# A nanobody interface with a DUF2533 protein

The target is a DUF2533 domain-containing protein, and the sequence here may cover just one domain.

Target: MSVHLQIAEQVTNHRRAQKEFLALDEKREAAIDRVVEDAKKGLHISLNEVNAITKEMNQIAQDFYFPPRKEVTTDMVREYINKSK

Starting nanobody: QVQLVETGGGLVQAGGSLRLSCAASGNISRIYRMGWFRQAPGKQRELVAAIIIDGTAKYADSVKGRFTISRDNTKGSVYLQMNSLKPEDTAVYYCAASLSIFDPDVFAYWGRGTQVTVSS

Backbone model:
């Protein structure tokens, strides 16, 4: 296998990983939006979906050197809502 | 995804003004934070200004009082009004965006940049 083919494969894999990472980022932010809206209404909130996506993203970030994401806590959601008032 | 395109760069004399514009396309309704970064030759890229969806802005010390960031959330656009320009402001200026409300320093989307050159 030539060096040109090996480099092209590495670039393709990195691009695929980046596309997947950004797609997860959009899903994570959508899930966060739903949690924040529920919290503003005083409803019970769960961060399980948000943080499952966070964990998946952070595995990709480790493997391909993307910036990781923080796990989200109820304190972070509460603090954000209070500052938005 | 989100794509960003900068316009408004150019050559200007010291003391002059420029207005940079950045148009976002794609999933713009979810953009939480937008900002401007700049990189001069041989220097690290630095934050110039950032603005969140509610209009709250932050500025680098070197540009406070001279630069103003603003955004149009409906269009997904961000602007940088640069007044009292100095030769030290010469750089490529990059538009950047983040969907993340809890990761304040992480910008996942970047434009290609626009050159600003300030002559003495």
């Amino acid at each position: 296998m030539s060096v040109h083919l090996q480099i092209a494969e590495q670039v393709t894999n990195h691009r695929r990983a980046q596309k997947e990472f950004l797609a997860l980022d959009e899903k994570r932010e959508a899930a966060i939006d739903r949690v924040v809206e529920d919290a503003k209404k005083g409803l019970h909130i769960s961060l399980n979906e948000v943080n499952a996506i966070t964990k998946e993203m952070n595995q990709i970030a480790q493997d391909f050197y993307f910036p990781p994401r923080k796990e989200v806590t109820t304190d972070m959601v509460r603090e954000y809502i209070n500052k938005s008032k | 995804q989100v794509q960003l395109v900068e316009t408004g760069g150019g050559l200007v004399q010291a003391g002059g003004s420029l207005r940079l514009s950045c148009a976002a396309s794609g999933n713009i309704s979810r953009i939480y934070r937008m900002g401007w970064f700049r990189q001069a030759p041989g220097k690290q890229r630095e934050l110039v200004a950032a603005i969140i969806i509610d209009g709250t802005a932050k500025y680098a010390d070197s540009v406070k009082g001279r630069f103003t960031i603003s955004r149009d959330n409906t269009k997904g656009s961000v602007y940088l009004q640069m007044n009292s320009l100095k030769p030290e402001d010469t750089a490529v200026y990059y538009c950047a965006a983040s969907l993340s409300i809890f990761d304040p320093d992480v910008f996942a989307y970047w434009g290609r940049g626009t050159q600003v050159t300030v002559s003495s």

The site combines a helix running through target F21 to V36, a loop from P67 to V72, and a helical stretch carrying M76, V77 and Y80. Each chain is numbered sequentially, without an antibody numbering scheme. All structures and binding outcomes here are predictions from modeling, not measurements.

CDR3 supplies most of the starting interface. Binder F102 nestles among target I32, V72, M76, V77 and Y80, while binder D103 pairs with target R28. From CDR1, binder R30 reaches target D33. Each step is compared with the working design, the best so far. Substitutions always refer to the binder.

## CDR3 beside target R28 and R69

Step 1, D103E, makes no appreciable difference to the prediction. Glutamate keeps aspartate's salt bridge with target R28, its packing on R69 and K70, and its hydrogen bond to the K70 backbone. The longer side chain also approaches the like charge of target E29. With no evident gain, D103 stays.

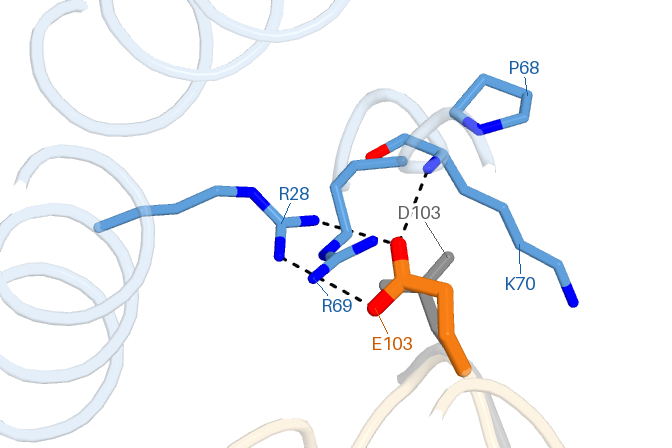
D103E near target R28, R69 and K70, with the old side chain gray, the new one orange and target residues blue. Throughout, dashed lines are the polar contacts of just the one model drawn; the discussion ignores those that don't recur across predictions.

Step 2, A108D, is computed to be favorable. Alanine only grazes target L22, D25 and R69, whereas aspartate packs on L22 and forms a salt bridge with R69. That pairing probably outweighs the nearby negative charge of target D25 and the loss of packing by binder L99 on E29 and binder I101 on I32. D108 enters the working design.

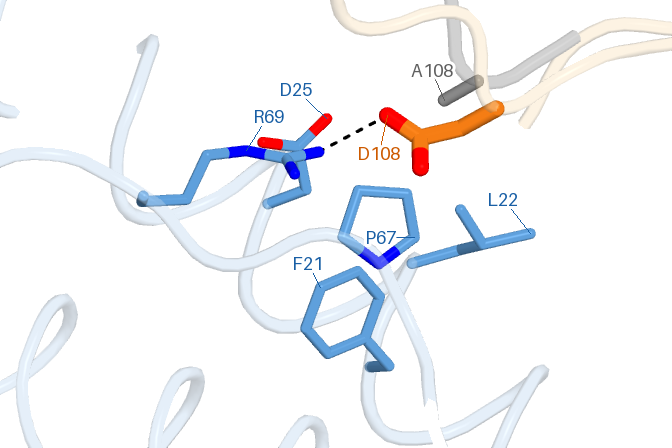
A108D with target L22, D25, P67 and R69.

## CDR3 from target Y80 to P67

Step 3 combines I101Y with D108E and comes out far behind in the prediction. Isoleucine had rested on target Y80, and aspartate had paired with target R69. Both replacements are larger, but the variant cannot be placed reliably, so neither can be singled out.

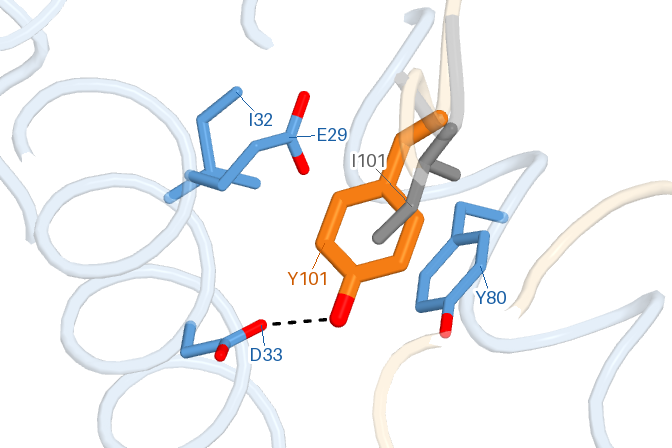
I101Y with target E29, I32, D33 and Y80.

In step 4, I101M with Y109N is computed to be strongly unfavorable. Methionine puts a flexible chain where isoleucine met target Y80, and asparagine removes the ring that lay against target L22. Again the model settles on no trustworthy arrangement, leaving the cause open.

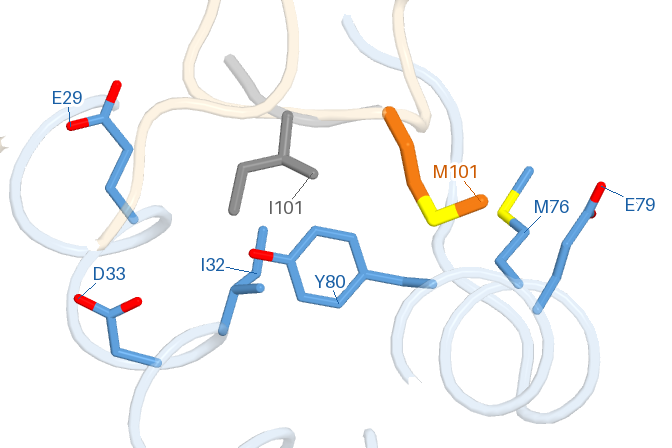
I101M with target I32, M76 and Y80.

V106Y, step 5, falls far behind in the prediction. Tyrosine packs on target P67 just as valine does, while binder D103 now lies near the like charge of target E29. The bulky ring may shift CDR3, though these contacts hardly explain so large a drop.

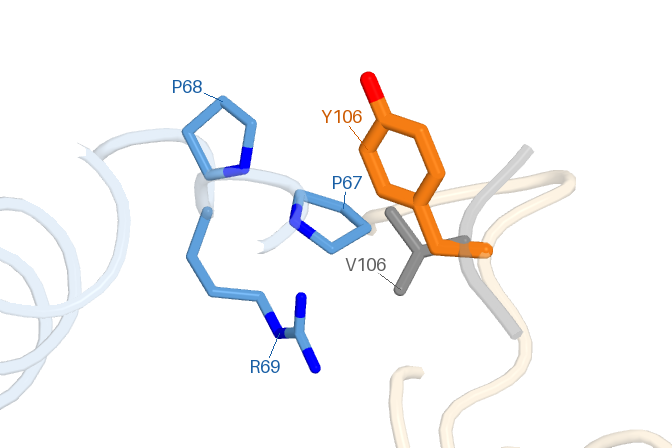
V106Y with target P67, P68 and R69.

Step 6 pairs P104D with D108Y and is computed to be unfavorable. Proline had brushed target K70, and aspartate finds no lasting partner. Y108 spreads over target F21, L22, P67 and R69 and hydrogen-bonds to the P67 backbone, but gives up the R69 salt bridge. Binder F102 also loses target Y80, and binder Q1 loses its hydrogen bond to the target K19 backbone. Broader packing at one position does not ensure a better interface.

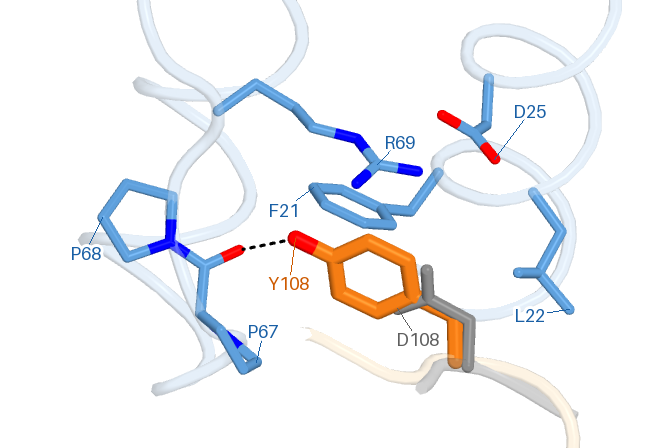
D108Y with target F21, L22, P67 and R69.

For step 7, F102Y, the computed result is strongly unfavorable. Phenylalanine sits among target I32, V72, M76, V77 and Y80, and the tyrosine variant has no dependable placement. The added hydroxyl is plausibly hard to fit or satisfy in such a nonpolar pocket.

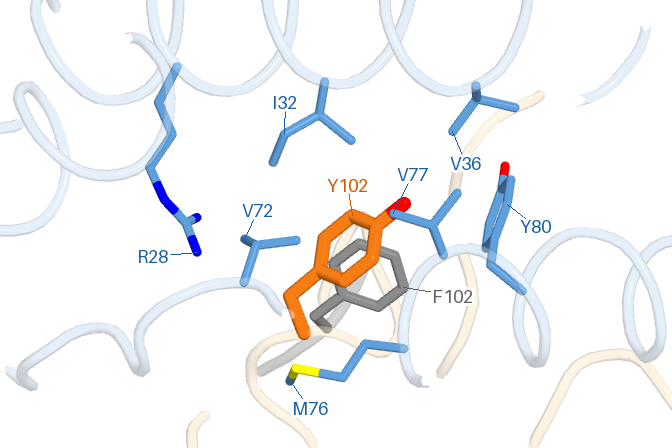
F102Y with target I32, V72, M76, V77 and Y80.

Step 8 makes D108Y alone, which comes out far behind in the prediction. This time the complex is too uncertain to read contacts from. Both designs with Y108 trail the working design, consistent with a need for the charge that pairs with target R69.

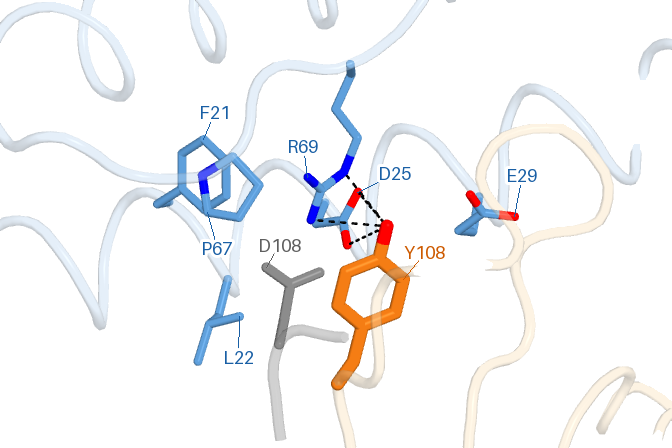
D108Y with target L22, D25, P67 and R69.

V106Q in step 9 is computed to be highly unfavorable. A longer, polar side chain replaces the valine on target P67, and no convincing binding geometry emerges. Together with V106Y, this suggests a preference for something compact and nonpolar.

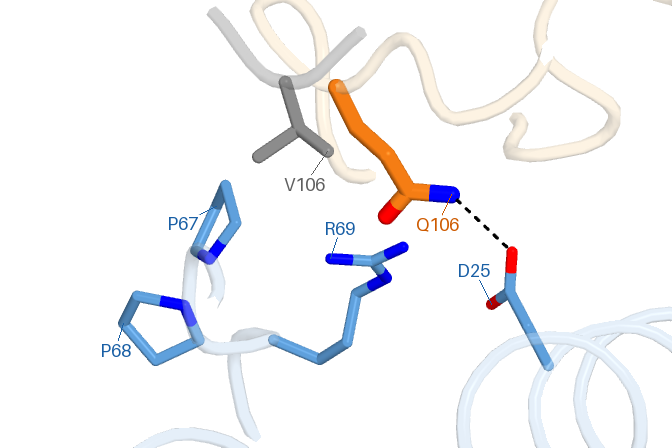
V106Q with target D25, P67 and R69.

## CDR3 along the acidic helix face

Step 10, S100K, comes out ahead in the prediction. Serine makes only glancing contact with target R28, E29 and R69. Lysine reaches target D25 for a salt bridge and packs on R69, despite their shared positive charge. Binder Q1 loses its contacts with target K19 and L22, and binder R30 its packing on target A30. The new charge pair may compensate in this setting, and K100 is carried forward.

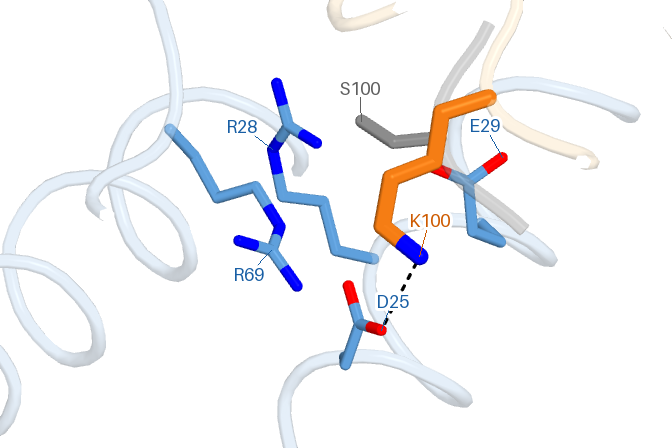
S100K with target D25, R28, E29 and R69.

In step 11, I101R is computed to be favorable and joins the working design. Arginine keeps isoleucine's packing on target Y80, adds packing on I32, and forms salt bridges with E29 and D33. It seems suited to this boundary, with a hydrocarbon stem for the nonpolar residues and a positive tip for the acids. Packing on target K70 passes from binder D103 to P104.

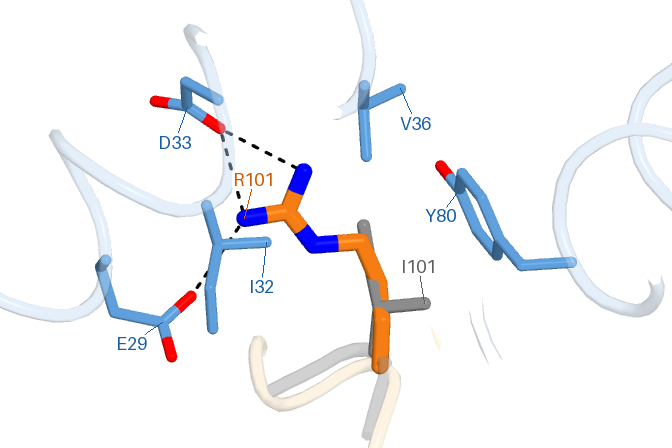
I101R with target E29, I32, D33 and Y80.

Step 12, R101E, lands far behind in the prediction. Glutamate still touches target Y80, but it loses I32 and faces E29 and D33 with a like charge. Attraction becomes repulsion, which supports charge as a main reason for arginine's advantage.

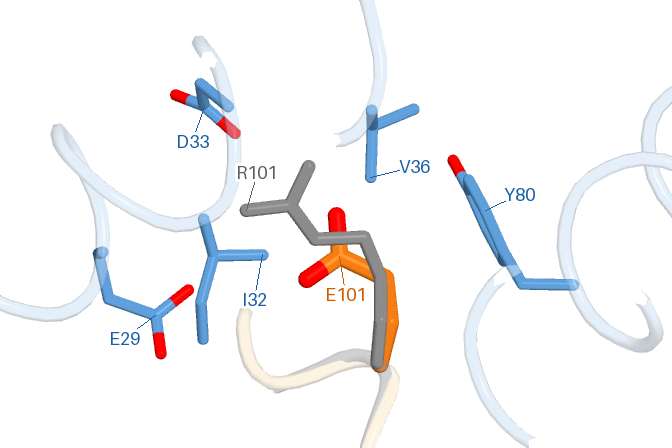
R101E with target E29, I32, D33 and Y80.

## The CDR3 tip and CDR1

F102G with D103N, step 13, is computed to be strongly unfavorable. Glycine removes the ring from the target's nonpolar pocket, and asparagine removes the charge that paired with target R28. Either loss could matter, and the resulting model is too uncertain to separate them.

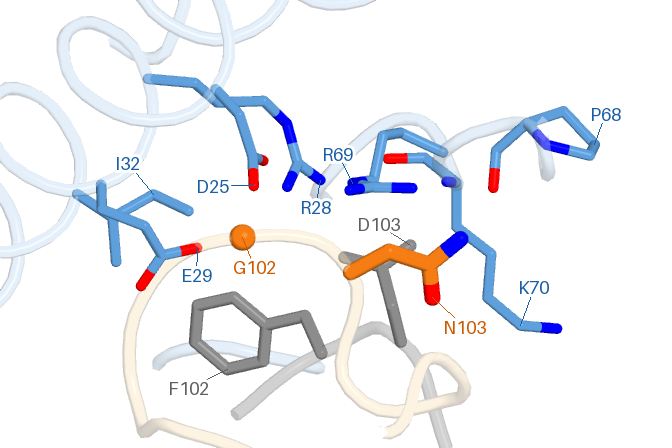
F102G and D103N, laid onto the earlier design's pose, with target R28, I32, R69 and K70.

Step 14 combines Y32Q in CDR1 with D103Y and comes out far behind in the prediction. Binder Y32 had packed on target Y80, while D103 had engaged target R28, R69 and the K70 backbone. No reliable complex is found. Both variants lacking an acid at 103 fare poorly, but each carries another substitution.

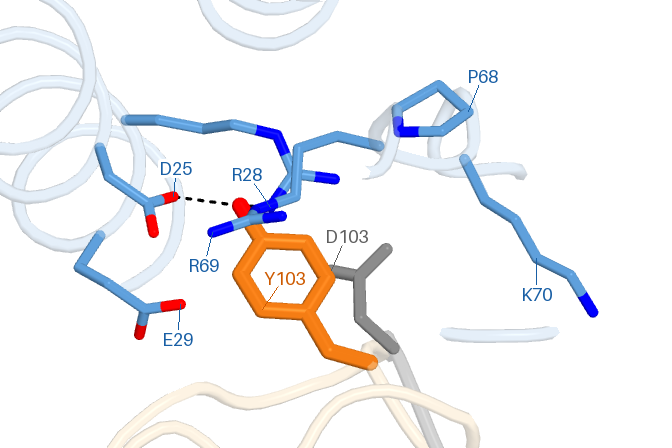
D103Y with target R28, R69 and K70.

The prediction for step 15, V106N, is strongly unfavorable. Valine, which by now packs on target R69, gives way to an asparagine that hydrogen-bonds to it. As with V106Y, binder D103 ends up near target E29. Valine may help hold CDR3 in position in a way that a hydrogen bond cannot replace.

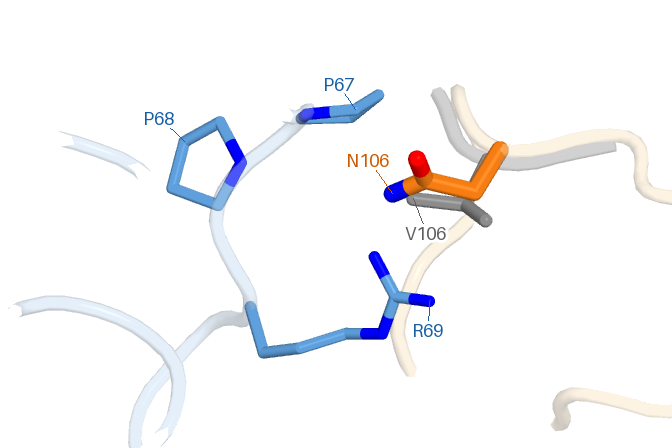
V106N with target P67, P68 and R69.

P104G, step 16, comes out behind in the prediction. Proline's packing on target K70 disappears, binder K100 loses packing on target E29, and binder D103 approaches that same acid. Proline's rigid ring probably helps shape the loop as well as touching the target.

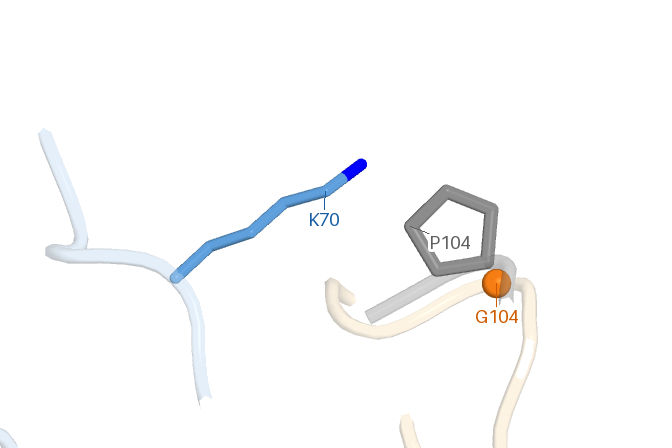
P104G beside target K70.

Step 17 makes R30I and Y32F in CDR1 and is computed to be unfavorable. Phenylalanine preserves tyrosine's packing on target Y80, but isoleucine loses arginine's salt bridge with target D33 and makes no steady contact. The missing bridge is the likelier cause, although neither substitution is tested alone.

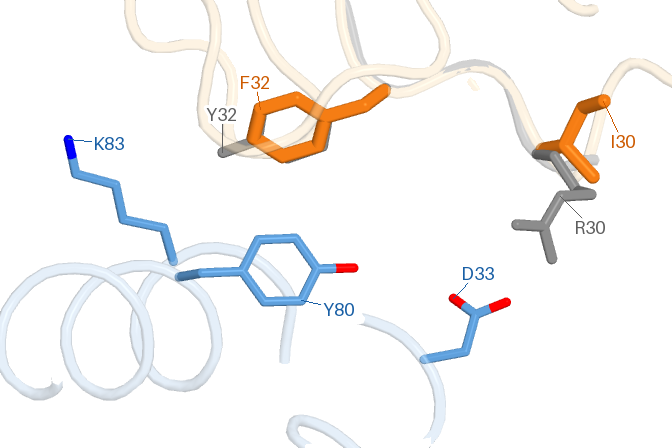
R30I and Y32F with target D33, Y80 and K83.

## CDR2 and CDR3 across the site

In step 18, D54Y with K100S comes out ahead in the prediction, and both are kept. In CDR2, aspartate had only skimmed target K83, whereas tyrosine packs on target Y80 and S84 and hydrogen-bonds to Y80. Serine gives up lysine's salt bridge with target D25 and packing on E29, but rests on R69 without the charge conflict.

Elsewhere, binder N27 and L99 gain contacts with target E26, and binder R101 gains a backbone hydrogen bond to target E29. Binder P104 loses packing on target K70, and V106 on R69. Y54 is a plausible contributor, since lysine beat serine earlier, but the credit cannot be divided.

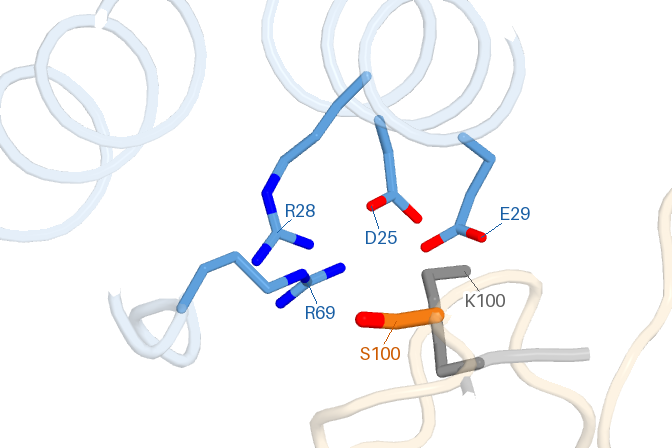
K100S with target D25, R28, E29 and R69.

## The whole interface

The design from step 18 is the best overall. It differs from the start by D54Y, I101R and A108D, comes out far ahead of it in the prediction, and has a confidently modeled interface.

Final nanobody: QVQLVETGGGLVQAGGSLRLSCAASGNISRIYRMGWFRQAPGKQRELVAAIIIYGTAKYADSVKGRFTISRDNTKGSVYLQMNSLKPEDTAVYYCAASLSRFDPDVFDYWGRGTQVTVSS

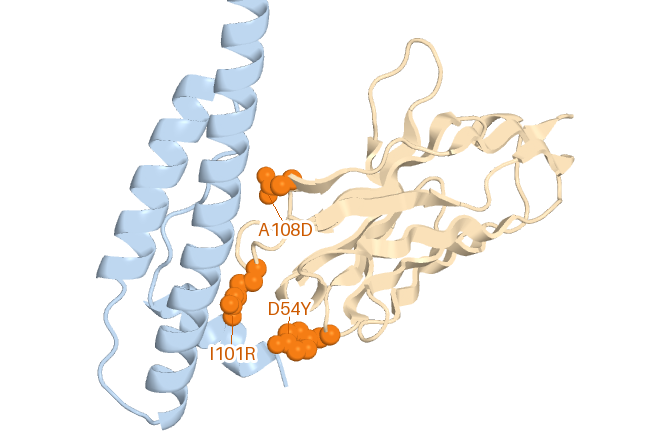
The final complex, with the target pale blue, the binder pale orange and side chains that differ from the start as orange spheres.

## What the target wants

The predictions favor phenylalanine at binder 102, set among target I32, V72, M76 and Y80, with complementary charges around it. Binder R101 serves target E29 and D33, and R30 also pairs with D33. An acid at binder 103, either aspartate or glutamate, meets target R28, while D108 meets target R69.

At the edges, the favored design places binder Y32 and Y54 against target Y80 and binder Y109 against target L22, though none is tested alone. Compact V106 and rigid P104 are preferred in CDR3. Position 100 accommodates serine or lysine, depending on context.

The predictions argue against a hydroxyl on the ring at 102, a negative charge at 101, tyrosine at 108, glycine at 104, and bulky or polar replacements at 106.